Side-chain changes in a minibinder against a nucleoside diphosphate kinase regulator

The target is the nucleoside diphosphate kinase regulator from Myxococcota.

Target sequence: MRANEPAITVTDQDLERLLPILDTNDTPAAEQLDWELRRASVVPHGSVDSDLVTMNADVVYEDLETGEHKTVRVVYPKDANAALGHVSVLAPIGSALLGLRVGQTIEWTVPKGTRRLVVREVHAQR

Starting binder: SKEELEKQVREEYKYLEENKDKMSKKEKKELLKKIFNKLQKVDLDDIDLIDNVYSAYAKYVHGQ

A model of the two together, with the target as the first chain:
Amino acid sequence: MRANEPAITVTDQDLERLLPILDTNDTPAAEQLDWELRRASVVPHGSVDSDLVTMNADVVYEDLETGEHKTVRVVYPKDANAALGHVSVLAPIGSALLGLRVGQTIEWTVPKGTRRLVVREVHAQR
Amino acid sequence: SKEELEKQVREEYKYLEENKDKMSKKEKKELLKKIFNKLQKVDLDDIDLIDNVYSAYAKYVHGQ
């Protein structure tokens, strides 16, 4: 659980589609995302800024520890496809990216330390 | 060992990705449960592998 983090922003369309999926998924990842979504700032789908990570957005993020850039698309679980770089919103990186904006940082704790990832580009589906 | 489990996670996930089109839904689900359980026992820092396993688990085990 990410205490002391500001509420994420999600679209009303994404929220409506995600909540039923989370209700049927008992994993810790689904519980954490459910908590995030229930405290999120909700905006109309047609009013979202282009720098917001929404469902089906292509996201370029930078790993500040290595300088590497990676591109993923944050998708619903049924659409996940590793070969295409489509990661489930229920995967750790997918859930962490949803609702962030360009320039925002996430921290990911791994056994060998902390990875800091920065959202560099978002190409949201309109 | 944890190193052996990490190797098994990588190999079993590779097998899943190479064979998923030929596997039944039940077969994919059972393999992913095994992979996922092993993943919980190791401390990987390979973001891509972790995300890929979680993504496949959500897709095939929960049917979402």

All structures and outcomes here are model predictions, and none has been checked by experiment.

The first variant is Asp43Met + Asp51Tyr. The binder's loop residue Asp43 touches target Pro111, while Asp51, in helix 3, rests against target Ala91 and Ile93 and hydrogen-bonds to the Ile93 backbone. The pair is predicted to be damaging. The model cannot place this binder reliably; tyrosine may be too bulky for position 51, but either change could be responsible.

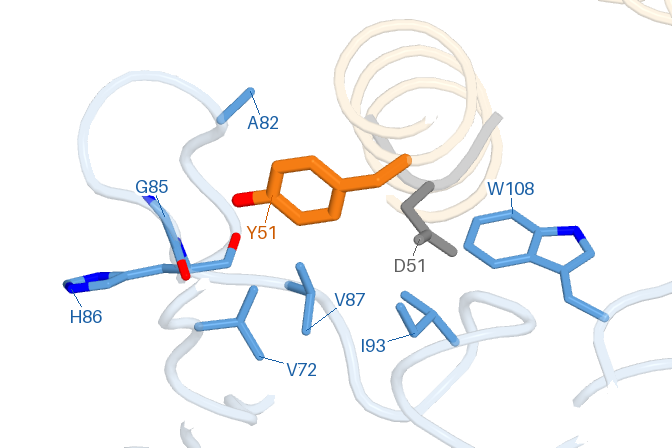
Asp51Tyr near target Val87, Ile93 and Trp108, with the old side chain in gray, the new one in orange and target residues in blue. Only one of the repeated predictions is pictured each time, with dashes for its possible hydrogen bonds; the text counts only contacts that most of the models share.

Ile50Leu alters a helix 3 residue that lies against target Trp108. It ranks about level with the incumbent, still the starting design, and is not kept. Leucine touches target Pro92 instead, while binder Asn52 and His62 lose their contacts with target Ala82 and Thr27, respectively. The gain and losses may roughly cancel.

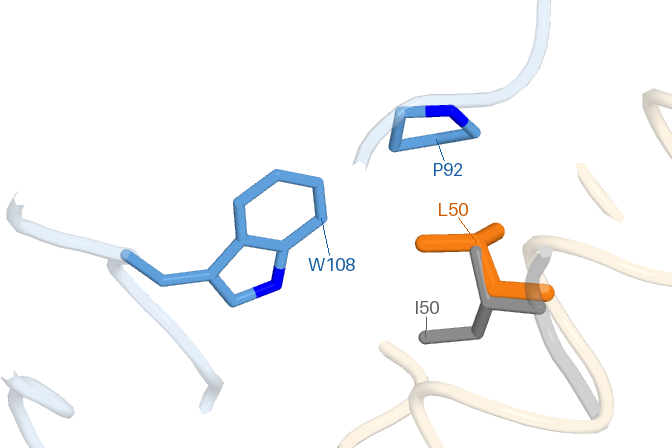
Ile50Leu with target Pro92 and Trp108.

In helix 1, Tyr13Phe removes the hydroxyl from a ring that only grazes target Ala82. The change is predicted to be tolerated, with no gain, so tyrosine stays. Phenylalanine settles against Ala82, which suggests that the hydroxyl matters little.

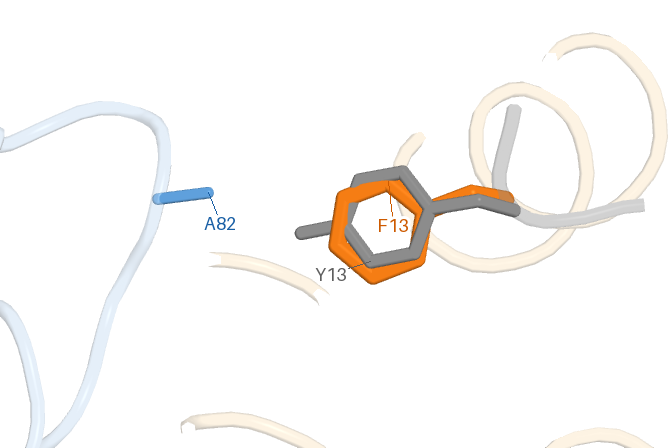
Tyr13Phe beside target Ala82.

Asp48Glu lengthens a helix 3 side chain that lies against target Lys70 and forms a salt bridge with it. Predicted binding is essentially unchanged, and the incumbent stands. Glutamate loses the packing but keeps the bridge, so charge probably counts for more than length here.

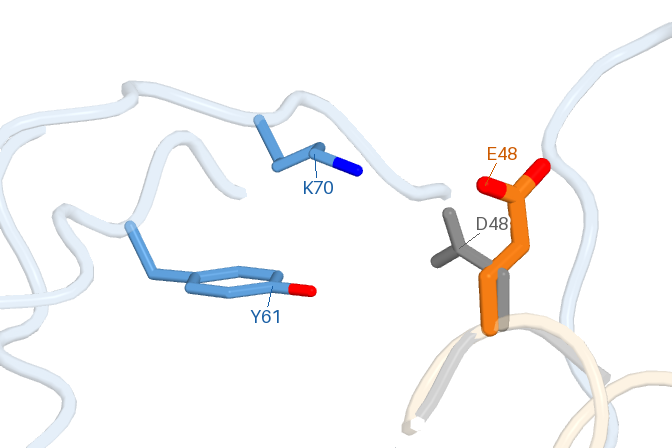
Asp48Glu with target Tyr61 and Lys70.

Lys59Trp replaces a helix 3 lysine that runs along target Pro77, Lys78 and Ala80 and hydrogen-bonds to the Ala80 backbone. This variant ranks lower and is dropped. Its position on the target becomes uncertain. A rigid indole presumably cannot reproduce the reach of a flexible chain ending in an amine.

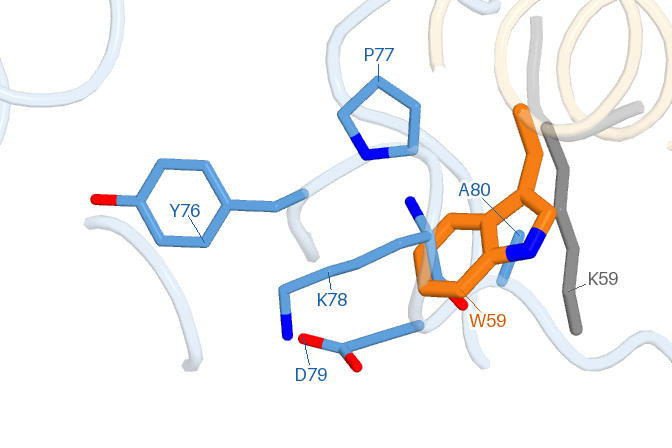
Lys59Trp, laid onto the earlier design's pose, near target Pro77, Lys78 and Ala80.

Ser55Thr adds a methyl group in helix 3, where serine touches target Ser88 and hydrogen-bonds to its backbone. Predicted binding is weaker, so serine remains. No dependable binding mode emerges. Since threonine retains a hydroxyl, the likely trouble is a lack of room for the branch.

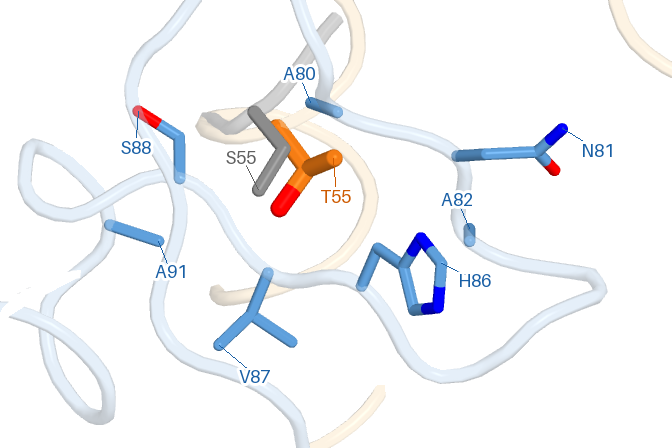
Ser55Thr among target Asn81, Val87, Ser88 and Ala91.

Tyr13Arg + Asp45Ser combines the tyrosine at the edge of target Ala82 with a loop aspartate. Asp45 touches target Val110 and Lys112, forms a salt bridge with Lys112 and makes a backbone hydrogen bond to Arg115. The combination is predicted to be damaging and is discarded. The modelled complex is too uncertain to read. Serine cannot form that salt bridge, a plausible cost, though the arginine may also contribute.

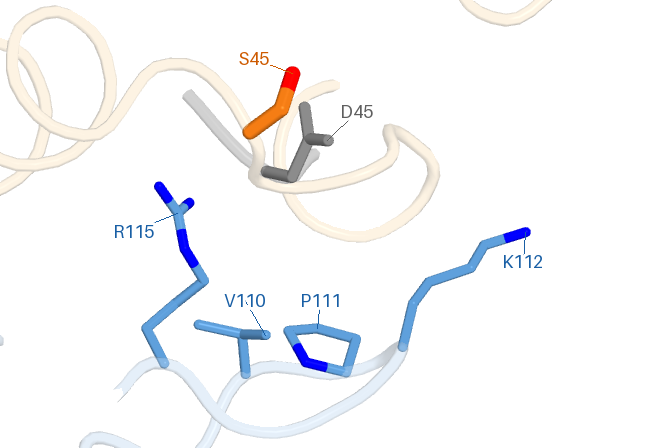
Asp45Ser with target Val110, Pro111, Lys112 and Arg115.

Tyr54Trp + Ala58Phe enlarges two residues a turn apart on helix 3. Tyr54 covers target Ala91 and Pro92, and Ala58 touches Leu90. Together the changes are predicted to be advantageous, and this variant becomes the incumbent. Tryptophan keeps the same partners, while phenylalanine holds on to Leu90 and also reaches target Thr27 and Ala29. The rings probably bury more of this largely nonpolar patch, although neither change is tried alone.

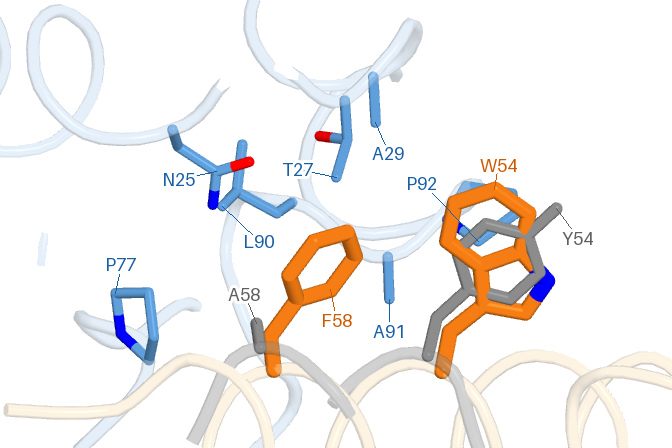
Tyr54Trp + Ala58Phe with target Thr27, Ala29, Leu90, Ala91 and Pro92.

Next is Glu17Leu + Asp51Glu. Glu17, in helix 1, merely brushes target Ala82 and Ala83, while Asp51 has its contacts with Ala91 and Ile93, including the hydrogen bond. The variant ranks below the incumbent and is set aside. Leu17 finds no lasting partner on the target, and Glu51 keeps the old interactions and adds Pro92. These contacts do not explain the decline, which could come from either change.

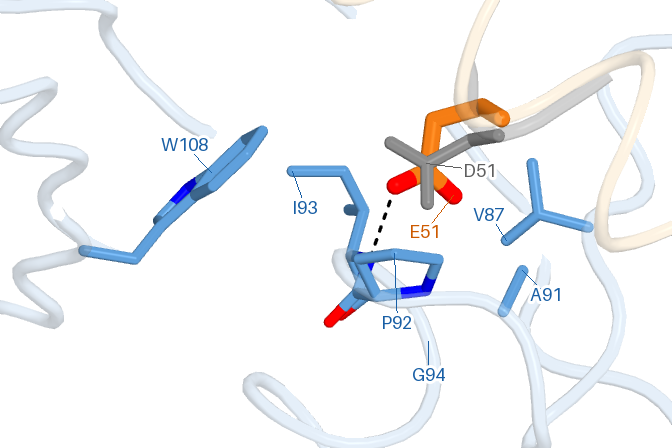
Asp51Glu with target Ala91, Pro92, Ile93 and Trp108.

Asp51Asn swaps the carboxylate beside target Ala91 and Ile93 for an amide of nearly the same size. Predicted binding is much stronger, and the change is carried forward. Asparagine keeps both neighbors and the hydrogen bond to the Ile93 backbone, and binder Ile47 regains a contact with target Arg115. The likely explanation is that burying a charge among nonpolar groups is costly, whereas a neutral amide pays less and still makes the bond. That would also fit the glutamate variant, which remains charged.

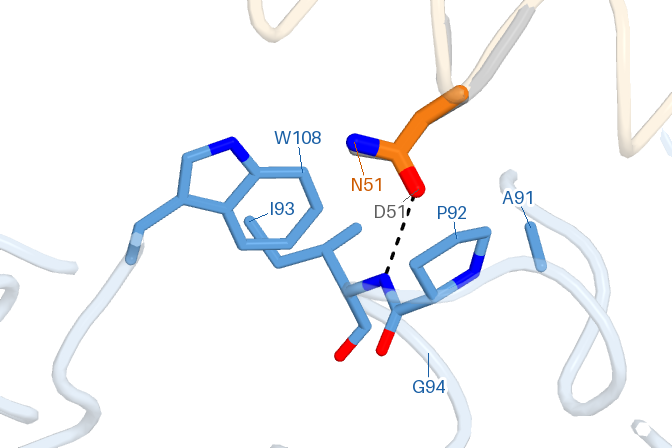
Asp51Asn with target Ala91, Pro92, Ile93 and Trp108.

Lys34Arg changes a helix 2 residue with no consistent target contact. The ranking hardly moves, and the incumbent is retained. Arginine also stays clear of the target, so the swap simply preserves a positive charge away from the interface.

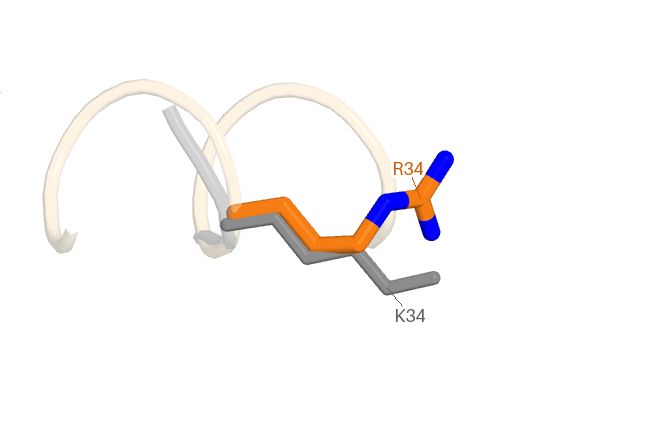
Lys34Arg, with no target residue close enough to draw.

Trp54Ile puts a branched aliphatic side chain in place of the ring over target Ala91 and Pro92. It is predicted to be severely damaging, so tryptophan stays. Isoleucine touches the same residues, meaning that the identity of the partners cannot account for the drop. A broad aromatic face, which tyrosine also offers, probably covers the proline far better.

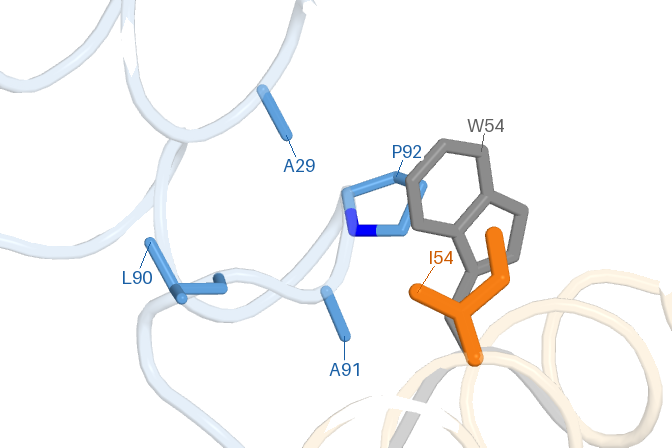
Trp54Ile with target Leu90, Ala91 and Pro92.

Ser55Tyr returns to the serine that hydrogen-bonds to the backbone of target Ser88. This variant ranks far lower and is not adopted. The model finds no convincing placement for it. Taken with threonine, the result suggests a tight site where a hydroxyl helps only on a very small side chain.

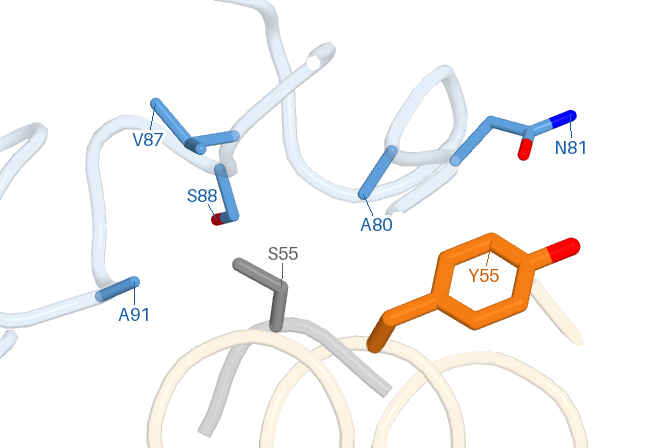
Ser55Tyr among target Ala80, Asn81, Val87 and Ser88.

Ile47Val + Lys59Ile changes two separate parts of helix 3. Ile47 sits against target Trp108, Arg115 and Leu117, while Lys59 now touches Lys78 and Ala80 and still bonds to the Ala80 backbone. Predicted binding is much weaker, and the incumbent is unchanged. The binder's placement is again unreliable. Valine offers less nonpolar surface and isoleucine has no side-chain hydrogen-bond donor, so both may hurt; the latter would agree with the Lys59Trp result.

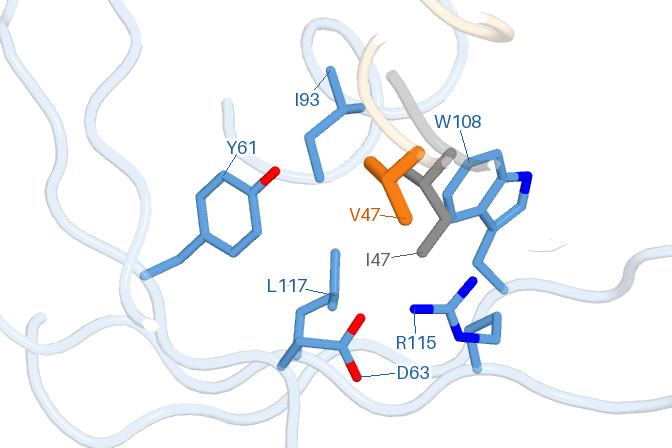
Ile47Val with target Trp108, Arg115 and Leu117.

Asp48Ser takes the charge off the residue that pairs with target Lys70. The change is predicted to be damaging and is left out. Serine makes a hydrogen bond to Lys70 in place of the salt bridge, and binder Asp45 also loses its bridge to target Lys112. Since glutamate is tolerated, a negative charge seems to be what position 48 needs.

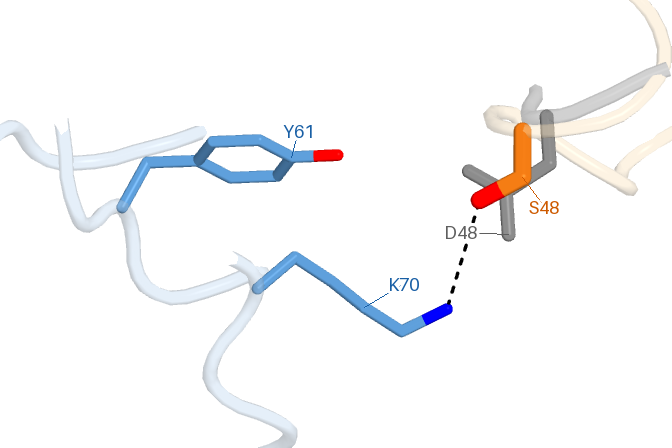
Asp48Ser with target Tyr61 and Lys70.

Leu32Met alters a helix 2 residue that has no persistent contact with the target. The variant ranks higher and becomes the incumbent. Methionine makes no regular target contact either, and binder Asp45 loses its backbone hydrogen bond to target Arg115. The contacts do not explain the gain; an effect on the binder's own packing is only a guess.

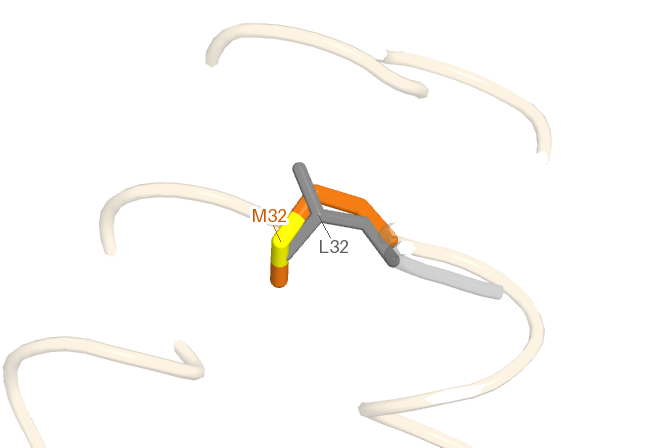
Leu32Met, with no target residue near enough to be shown.

The best design overall carries Leu32Met + Asp51Asn + Tyr54Trp + Ala58Phe. It ranks far above the starting binder, and its interface is modelled with confidence.

Final binder: SKEELEKQVREEYKYLEENKDKMSKKEKKELMKKIFNKLQKVDLDDIDLINNVWSAYFKYVHGQ

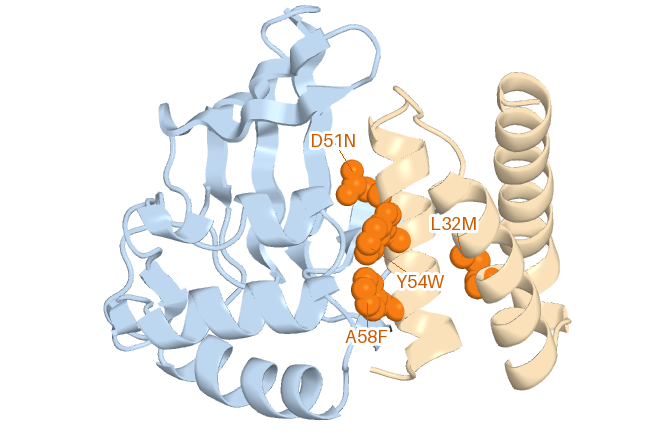
The whole final complex, with the target in pale blue, the binder in pale orange and the side chains that differ from the start as orange spheres.

For this target, the predictions favor an interface carried by helix 3 and the loop before it. Binder position 51 does best with a compact, neutral amide that hydrogen-bonds to the backbone of target Ile93. Position 54 favors a broad aromatic ring over target Ala91 and Pro92, and tryptophan there works well alongside Phe58, which spans target Thr27, Ala29 and Leu90. Ser55 and Lys59 are worth keeping for their bonds to the target backbone at Ser88 and Ala80, as is an acid at 48 facing target Lys70.

The evidence for keeping binder Asp45 near target Lys112, and Ile47 against target Trp108 and Arg115, is less direct, because both are changed only in pairs. The predictions argue against a negative charge at 51, an uncharged residue at 48, a smaller aliphatic side chain at 54, added bulk at 55, and a hydrophobic replacement for the lysine at 59.